Nanobody edits against Mini-ribonuclease 3

The target was Mini-ribonuclease 3: MNTTTLAYMGDAIYEAYVRAHLLRSGTTDTNRLHRAAVAYVRADAQAAAVRELLPSLPEEEQSLVRRARNKRSISKAKNADPVTYKWATAFEALIGYLFLAGKTEQMEEIITRAIQSTGGANGKKTGEESVSGPAGRLLSDQPRSDKGSG

The starting nanobody, numbered sequentially along the chain, was: QLQLQESGPGLVKPSETLSLTCTVSGGLVSLIGVLWSWIRQPPGKGLEWIGHIDYLERTKYNPSLENRVTISVDTSKNQFSLKLSSVTAADTAVYYCARSRVGQRNPLDFDYRGQGTLVTVSS

Folding the sequences together gives this model.
């Protein structure tokens, strides 16, 4: 399956897990849910997560991540640099692949680590982690939904 | 491969506290969207749900046991635990730890279960 199509699917799946996590954690207001979700789904958070995970993945999944990262694409430049956008796309392609391959346990472990990394990064804004940006709704909306639709 | 292993004393005196630990290997006790459950099967009887703890450390207990049960998690050791106070011979059972999904209606519907450990309450 095309890595762009996998990323399209992975975007929806990761968003669903993030929203479910936030709801279970007590964020029930839709505006607050939307704003809180931005911190997890924005391109730099996804890029940081997949870069950290890459060495621990099986070889076939590492290859998928590299292919998705290296896929030529037109970036909309929604405040995300091209390198970050490509890594975020690779993260989403990995999630989409694991979902469609029925590797639910591994997918959920990766999602858990990504959510924990972003949540820990928000609490560690003392400069000790590789990625932690303040989340704005505008930043999160830009890099994810445009990849599959062009 | 995810594996659950129960550990703890096999013999407990009446009125004392039964204490068991479930060690999770090949997976995360913090895994999003899961419940970690304690279940028991008294001799010659069916499975009885004791309670669970979710990944946010929120607990729910069987109403018949809730005043005697504490379930807790230790993420640093990748373990979760059961304490059942004031035990009697009626608490003699094979005890299992198990994993299930948040939102399931049947508390005995789990995707992974340990091998079980017999706990006998006797003088």
């Amino acid at each position: 399956m095309n890595t762009t199509t996998l990323a399209y699917m992975g975007d929806a799946i990761y968003e669903a897990y993030v929203r479910a996590h936030l709801l279970r954690s007590g964020t029930t207001d839709t505006n607050r849910l939307h704003r809180a979700a931005v911190a997890y789904v924005r391109a730099d958070a996804q890029a940081a997560a997949v870069r950290e995970l890459l060495p621990s993945l099986p070889e076939e999944e590492q290859s998928l991540v590299r292919r998705a990262r290296n896929k030529r694409s037109i970036s909309k430049a929604k405040n995300a640099d091209p390198v970050t956008y490509k890594w975020a796309t690779a993260f989403e392609a990995l999630i989409g692949y694991l979902f469609l391959a029925g590797k639910t346990e591994q997918m959920e472990e990766i999602i858990t680590r990504a959510i924990q990394s972003t949540g820990g990064a928000n609490g560690k804004k003392t400069g000790e982690e590789s990625v932690s940006g303040p989340a704005g709704r505008l930043l999160s909306d830009q890099p994810r939904s445009d990849k599959g639709s062009g | 491969q995810l594996q659950l292993q129960e550990s703890g004393p096999g013999l407990v005196k009446p009125s004392e506290t039964l204490s068991l630990t479930c060690t999770v290997s090949g997976g995360l006790v913090s895994l999003i969207g899961v419940l970690w459950s304690w279940i028991r099967q008294p001799p010659g009887k069916g499975l009885e749900w004791i309670g669970h703890i979710d990944y946010l450390e929120r607990t729910k207990y069987n109403p018949s046991l809730e005043n005697r049960v504490t379930i807790s998690v230790d993420t640093s050791k990748n373990q979760f635990s059961l304490k059942l106070s004031s035990v009697t011979a009626a608490d003699t059972a094979v005890y299992y730890c198990a994993r299930s999904r948040v939102g399931q209606r049947n508390p005995l519907d789990f995707d992974y279960r340990g091998q079980g450990t017999l706990v006998t309450v006797s003088s």

All structures and effects on binding here were predicted by computer, not measured.

Following the first edits, asparagine in place of Tyr55 and histidine in place of Tyr112, the predicted complex was far less stable. In CDR2, Tyr55 had hydrogen-bonded to target His21 and rested against Arg24, while Tyr112 in CDR3 had only grazed target Glu105. The variant could not be placed reliably. Losing the ring at 55 seemed the likelier cause, though neither edit was tried alone.

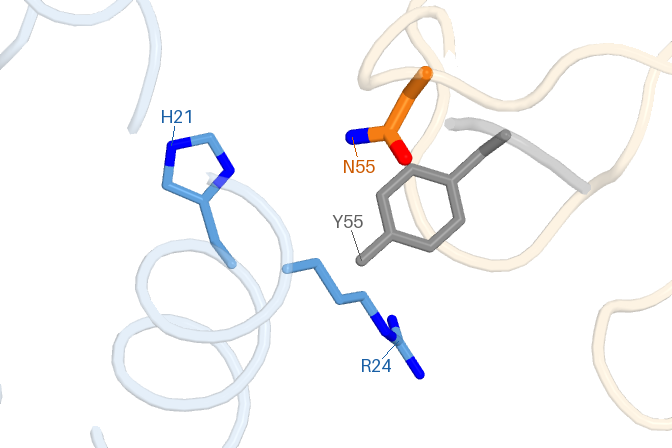
Asparagine in place of Tyr55 near target His21 and Arg24, with the old side chain gray, the new one orange and target residues blue. These views use one predicted model apiece and draw its polar contacts as dashes; the description keeps to bonds found in a majority of the models.

When asparagine in place of Gly27 and glutamate in place of Leu56 were modeled, the complex was strongly destabilized, with no trustworthy pose. Gly27 in CDR1 had brushed target Glu109, and Leu56 in CDR2 had packed against target Arg24. Glutamate can pair with arginine, but any such attraction apparently failed to offset the cost of these edits.

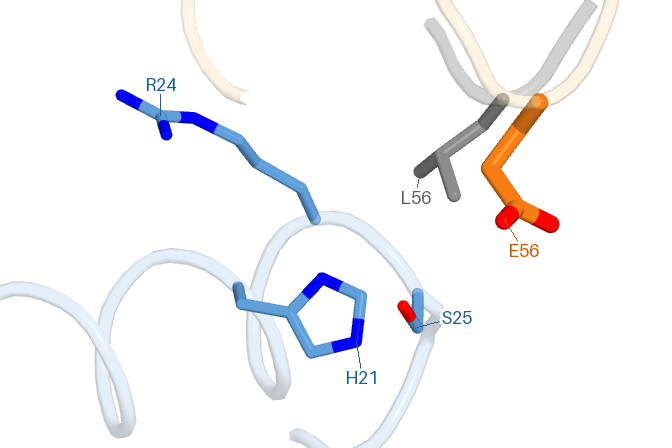
Glutamate in place of Leu56, overlaid on the earlier pose, with target His21, Arg24 and Ser25.

Our model estimated that proline in place of Ile32 and serine in place of Gly33, both in CDR1, sharply diminished binding. Ile32 had leaned on target His21 and made a backbone hydrogen bond to Thr112, while Gly33 had skimmed target Arg24. No convincing pose remained. Proline restricts the backbone and lacks an amide hydrogen, so it may have disrupted that bond, although serine could have contributed.

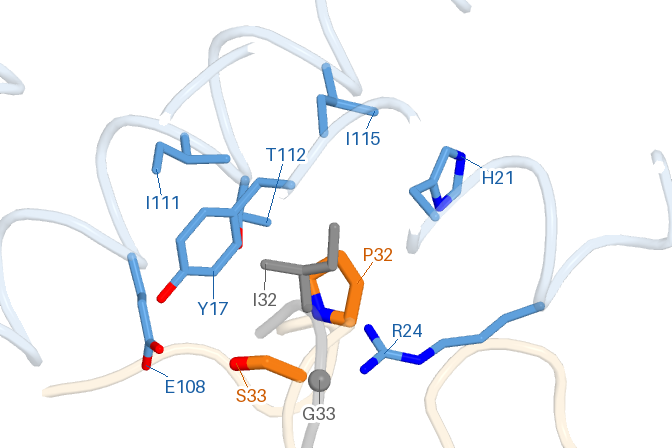
Proline and serine in place of Ile32 and Gly33, overlaid on the earlier pose, near target His21, Arg24 and Thr112.

Let's talk about glycine in place of Leu56. It badly hurt predicted binding and left the nanobody's position uncertain. Glycine had no side chain to lay against target Arg24, and it may also have loosened CDR2. Taken with the glutamate variant, this suggested a preference for nonpolar bulk here.

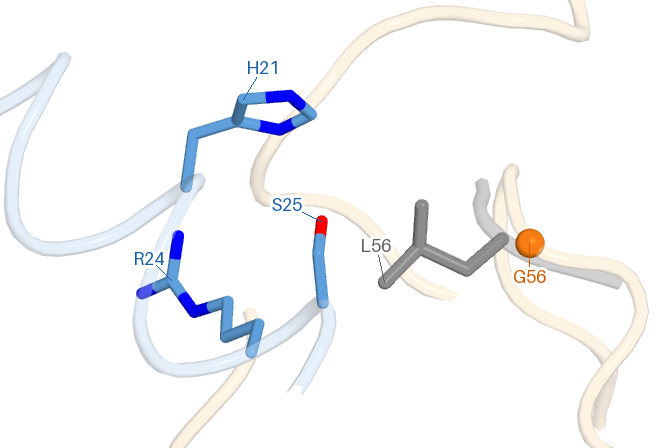
Glycine in place of Leu56, overlaid on the earlier pose, with target His21, Arg24 and Ser25.

With histidine in place of Leu31, the computed complex was much less stable and had no dependable pose. This CDR1 leucine had lain against Glu108 and Glu109 on a target helix. Glutamates have hydrocarbon stems below their charged tips, and leucine probably fitted these better than a flat, polar ring did.

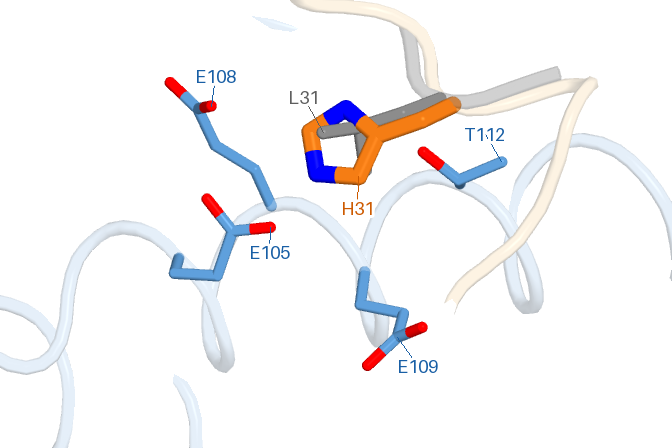
Histidine in place of Leu31, with target Glu105, Glu108, Glu109 and Thr112.

When aspartate in place of Ser30 and leucine in place of Ile32 were modeled, the complex was stabilized, and this variant replaced the starting sequence as the working design. Asp30 kept serine's hydrogen bond to target Gln116. Leu32 kept the backbone bond to target Thr112, but its side chain traded His21 for Tyr17, Ile111 and Thr112. Branching farther from the backbone may have suited that largely nonpolar patch, though this variant could not separate the two edits.

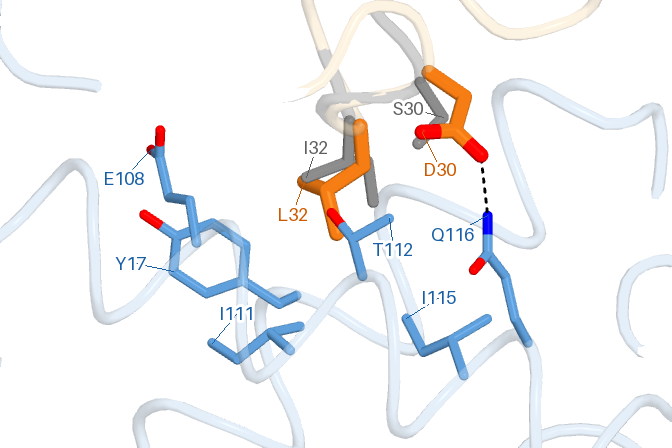
Aspartate and leucine in place of Ser30 and Ile32, with the old binder overlaid on the new pose, near target Tyr17, Ile111, Thr112 and Gln116.

Our model estimated that lysine in place of Asp111, in CDR3, diminished binding. Neither residue held a steady contact with the target, yet the pose shifted and binder Leu32 lost its packing against target Tyr17. The charge reversal may have acted indirectly, but the contacts did not show how.

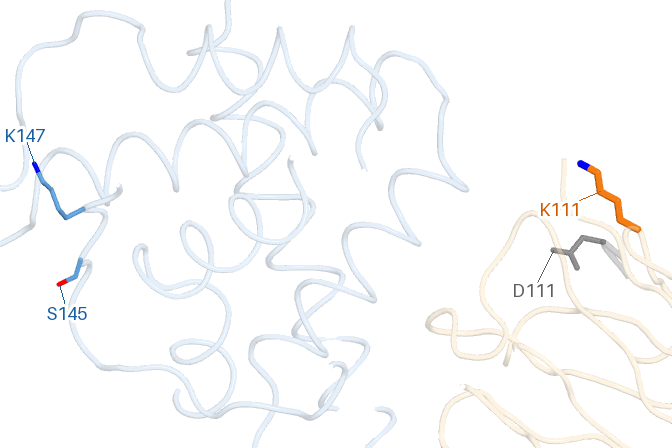
Lysine in place of Asp111, with target Ser145 and Lys147.

Consider threonine in place of Leu31. It severely hurt predicted binding, and no reliable pose emerged. Threonine is shorter and more polar than leucine, and probably could not cover the stems of target Glu108 and Glu109. As with histidine, the ability to form hydrogen bonds seemed a poor trade for leucine's fit.

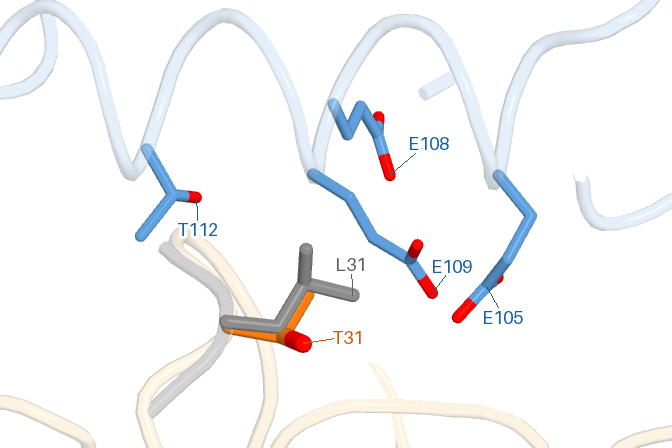
Threonine in place of Leu31, overlaid on the earlier pose, with target Glu105, Glu108, Glu109 and Thr112.

Following two CDR2 edits, glutamine in place of Asp54 and isoleucine in place of Arg58, the predicted complex was far less stable and its arrangement unclear. Asp54 had made no lasting target contact, whereas Arg58 had hydrogen-bonded to the backbone of target Arg24. An isoleucine side chain cannot donate that bond, a plausible explanation, although glutamine might also have disturbed the loop.

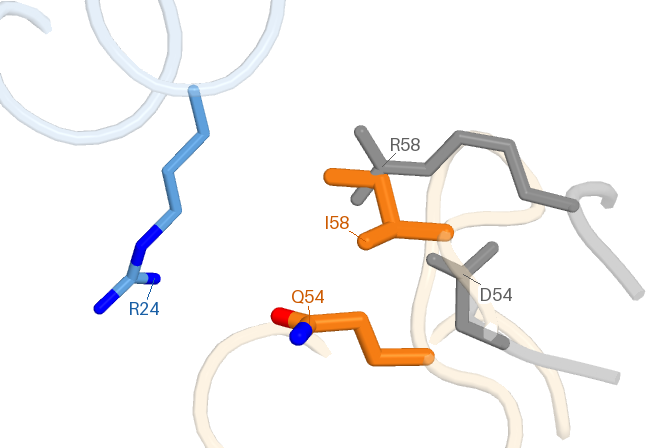
Glutamine and isoleucine in place of Asp54 and Arg58, with target Arg24.

When isoleucine in place of Val102 was modeled, the complex was stabilized, and the edit joined the working design. This CDR3 position touched target Arg24 only lightly both just before and after the edit. However, the pose shifted, and binder Tyr55 gained packing against target His21. The extra carbon may therefore have helped by changing how the nanobody sat.

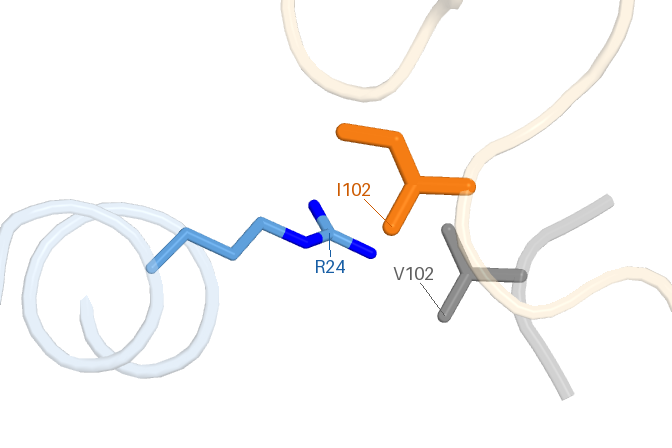
Isoleucine in place of Val102, with target Arg24.

Our model estimated that glycine in place of Leu56 with lysine in place of Arg105 greatly diminished binding, leaving no credible pose. Binder Arg105, in CDR3, had no persistent target contact, and lysine preserved its charge. Glycine at 56 had already been very damaging alone, so losing leucine's packing against target Arg24 probably sufficed again.

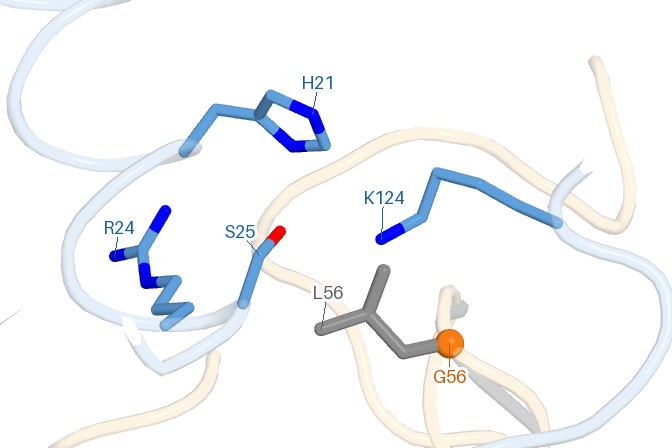
Glycine in place of Leu56, overlaid on the earlier pose, with target His21, Arg24, Ser25 and Lys124.

Let's talk about glycine in place of Glu57. It left predicted binding about the same and was not kept. Neither residue engaged the target consistently, though the pose moved and binder Leu56 picked up packing against target Ser25. This CDR2 side chain seemed much more dispensable than the leucine next door.

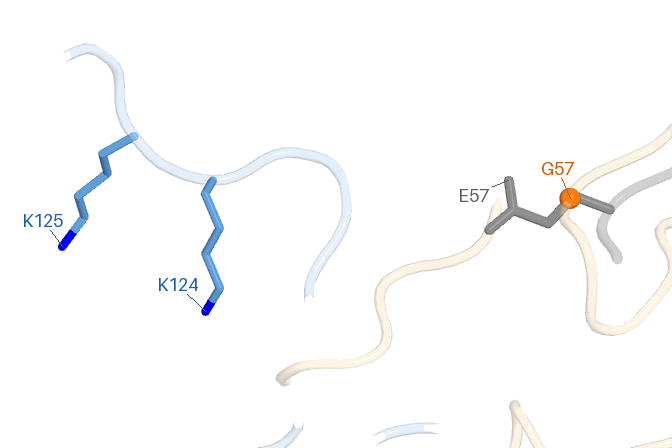
Glycine in place of Glu57, with target Lys124 and Lys125.

With tyrosine in place of Gly27, the computed complex was far less stable, and the nanobody could not be positioned with confidence. Glycine's faint contact with target Glu109 hardly explained so large an effect. CDR1 may have needed its small size or backbone freedom, which would also fit the earlier variant carrying asparagine here.

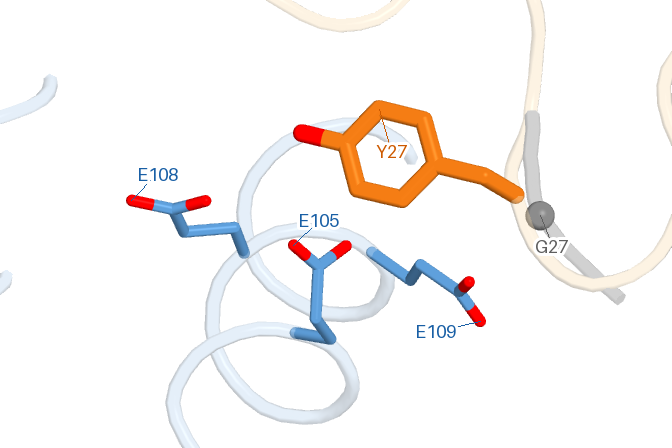
Tyrosine in place of Gly27, overlaid on the earlier pose, with target Glu105, Glu108 and Glu109.

When tyrosine in place of Leu28 was modeled, the complex was destabilized. In the working design, this CDR1 leucine had nestled among target Glu109, Thr112 and Arg113. The pose shifted, and tyrosine retained only the Glu109 contact. Its long, rigid side chain apparently fitted less well between those turns of helix.

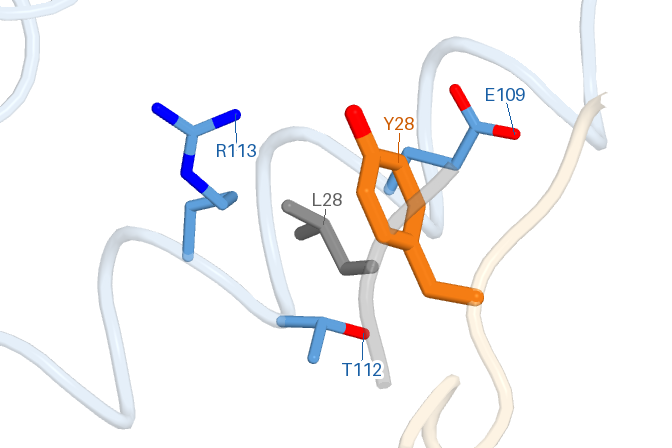
Tyrosine in place of Leu28, with target Glu109, Thr112 and Arg113.

Our model estimated that leucine in place of Gly33 boosted binding, and the edit was carried forward. Where glycine had scarcely reached target Arg24, leucine packed against Tyr17, Ala20 and Arg24. As the pose adjusted, binder Leu56 gained packing with target Ser25, while binder Tyr55 lost its packing with Arg24. Leucine probably filled a vacant nonpolar space, something the small serine tried alongside Pro32 was ill suited to do.

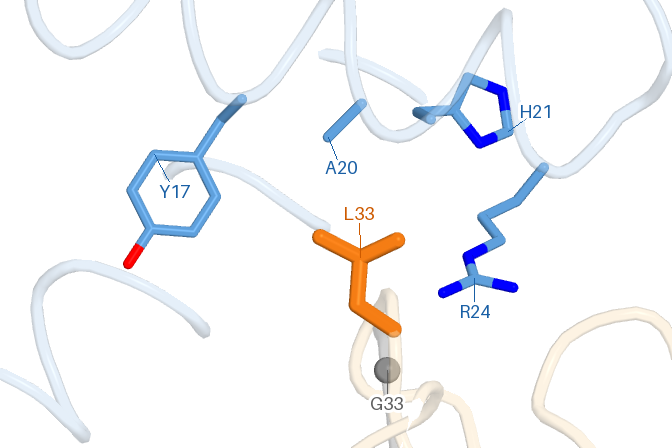
Leucine in place of Gly33, with target Tyr17, Ala20, His21 and Arg24.

Consider serine in place of Asp30, a return to the starting residue. It hurt predicted binding, so aspartate stayed. The hydrogen bond to target Gln116 gave way to glancing contacts with Thr112 and Gln116, although binder Tyr55 and Leu56 regained packing against target Arg24 in the shifted pose. Serine had made that bond in the starting design, so aspartate's longer reach may have mattered more once the surrounding residues changed.

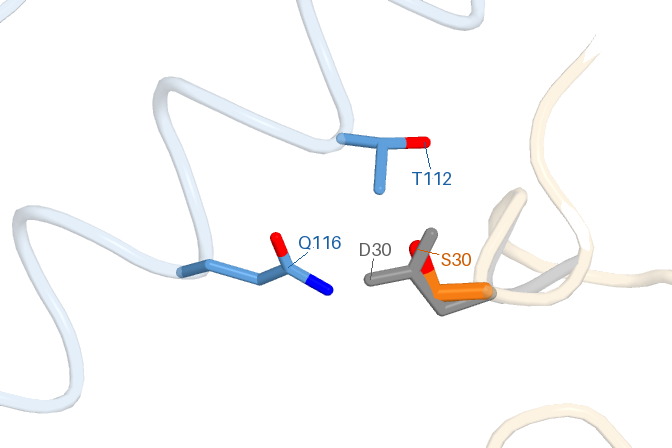
Serine in place of Asp30, with the old binder overlaid on the new pose, near target Thr112 and Gln116.

The best design overall carried Asp30, Leu32, Leu33 and Ile102. Its interface was modeled with confidence, and it was predicted to bind far better than the start: QLQLQESGPGLVKPSETLSLTCTVSGGLVDLLLVLWSWIRQPPGKGLEWIGHIDYLERTKYNPSLENRVTISVDTSKNQFSLKLSSVTAADTAVYYCARSRIGQRNPLDFDYRGQGTLVTVSS

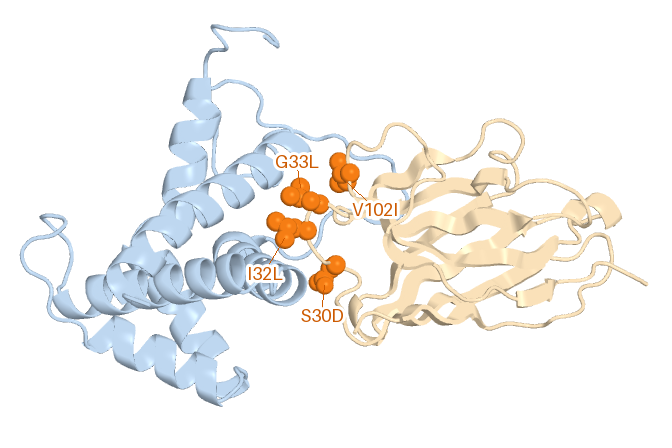
The whole final complex, with the target pale blue, the binder pale orange and side chains that differ from the start as orange spheres.

Against this target, the predictions favored a leucine-rich CDR1 laid across the helices. Binder Leu28 and Leu31 covered the surface around target Glu108, Glu109 and Thr112. Leu32, never tested alone, reached target Tyr17 and Ile111 while keeping its backbone bond to Thr112, and Leu33 sat against target Tyr17, Ala20 and Arg24. At binder position 30, aspartate was preferred for hydrogen bonding to target Gln116.

Around target His21, Arg24 and Ser25, the favored binder offered tyrosine at 55, nonpolar bulk at 56 and 102, and a hydrogen bond donor in Arg58. Binder Arg99 and Arg101 formed salt bridges with target Glu105 and Glu108 but were never edited. Binder Glu57 ended up paired with target Lys124, though replacing it earlier had made little difference.

The predictions argued against histidine or threonine at binder position 31, tyrosine at 27 or 28, glycine at 56 and lysine at 111. Proline at 32 and the loss of Tyr55 or Arg58 also looked risky, on the evidence of paired edits only. Even beside charged target residues, the models often favored a well-fitting aliphatic side chain.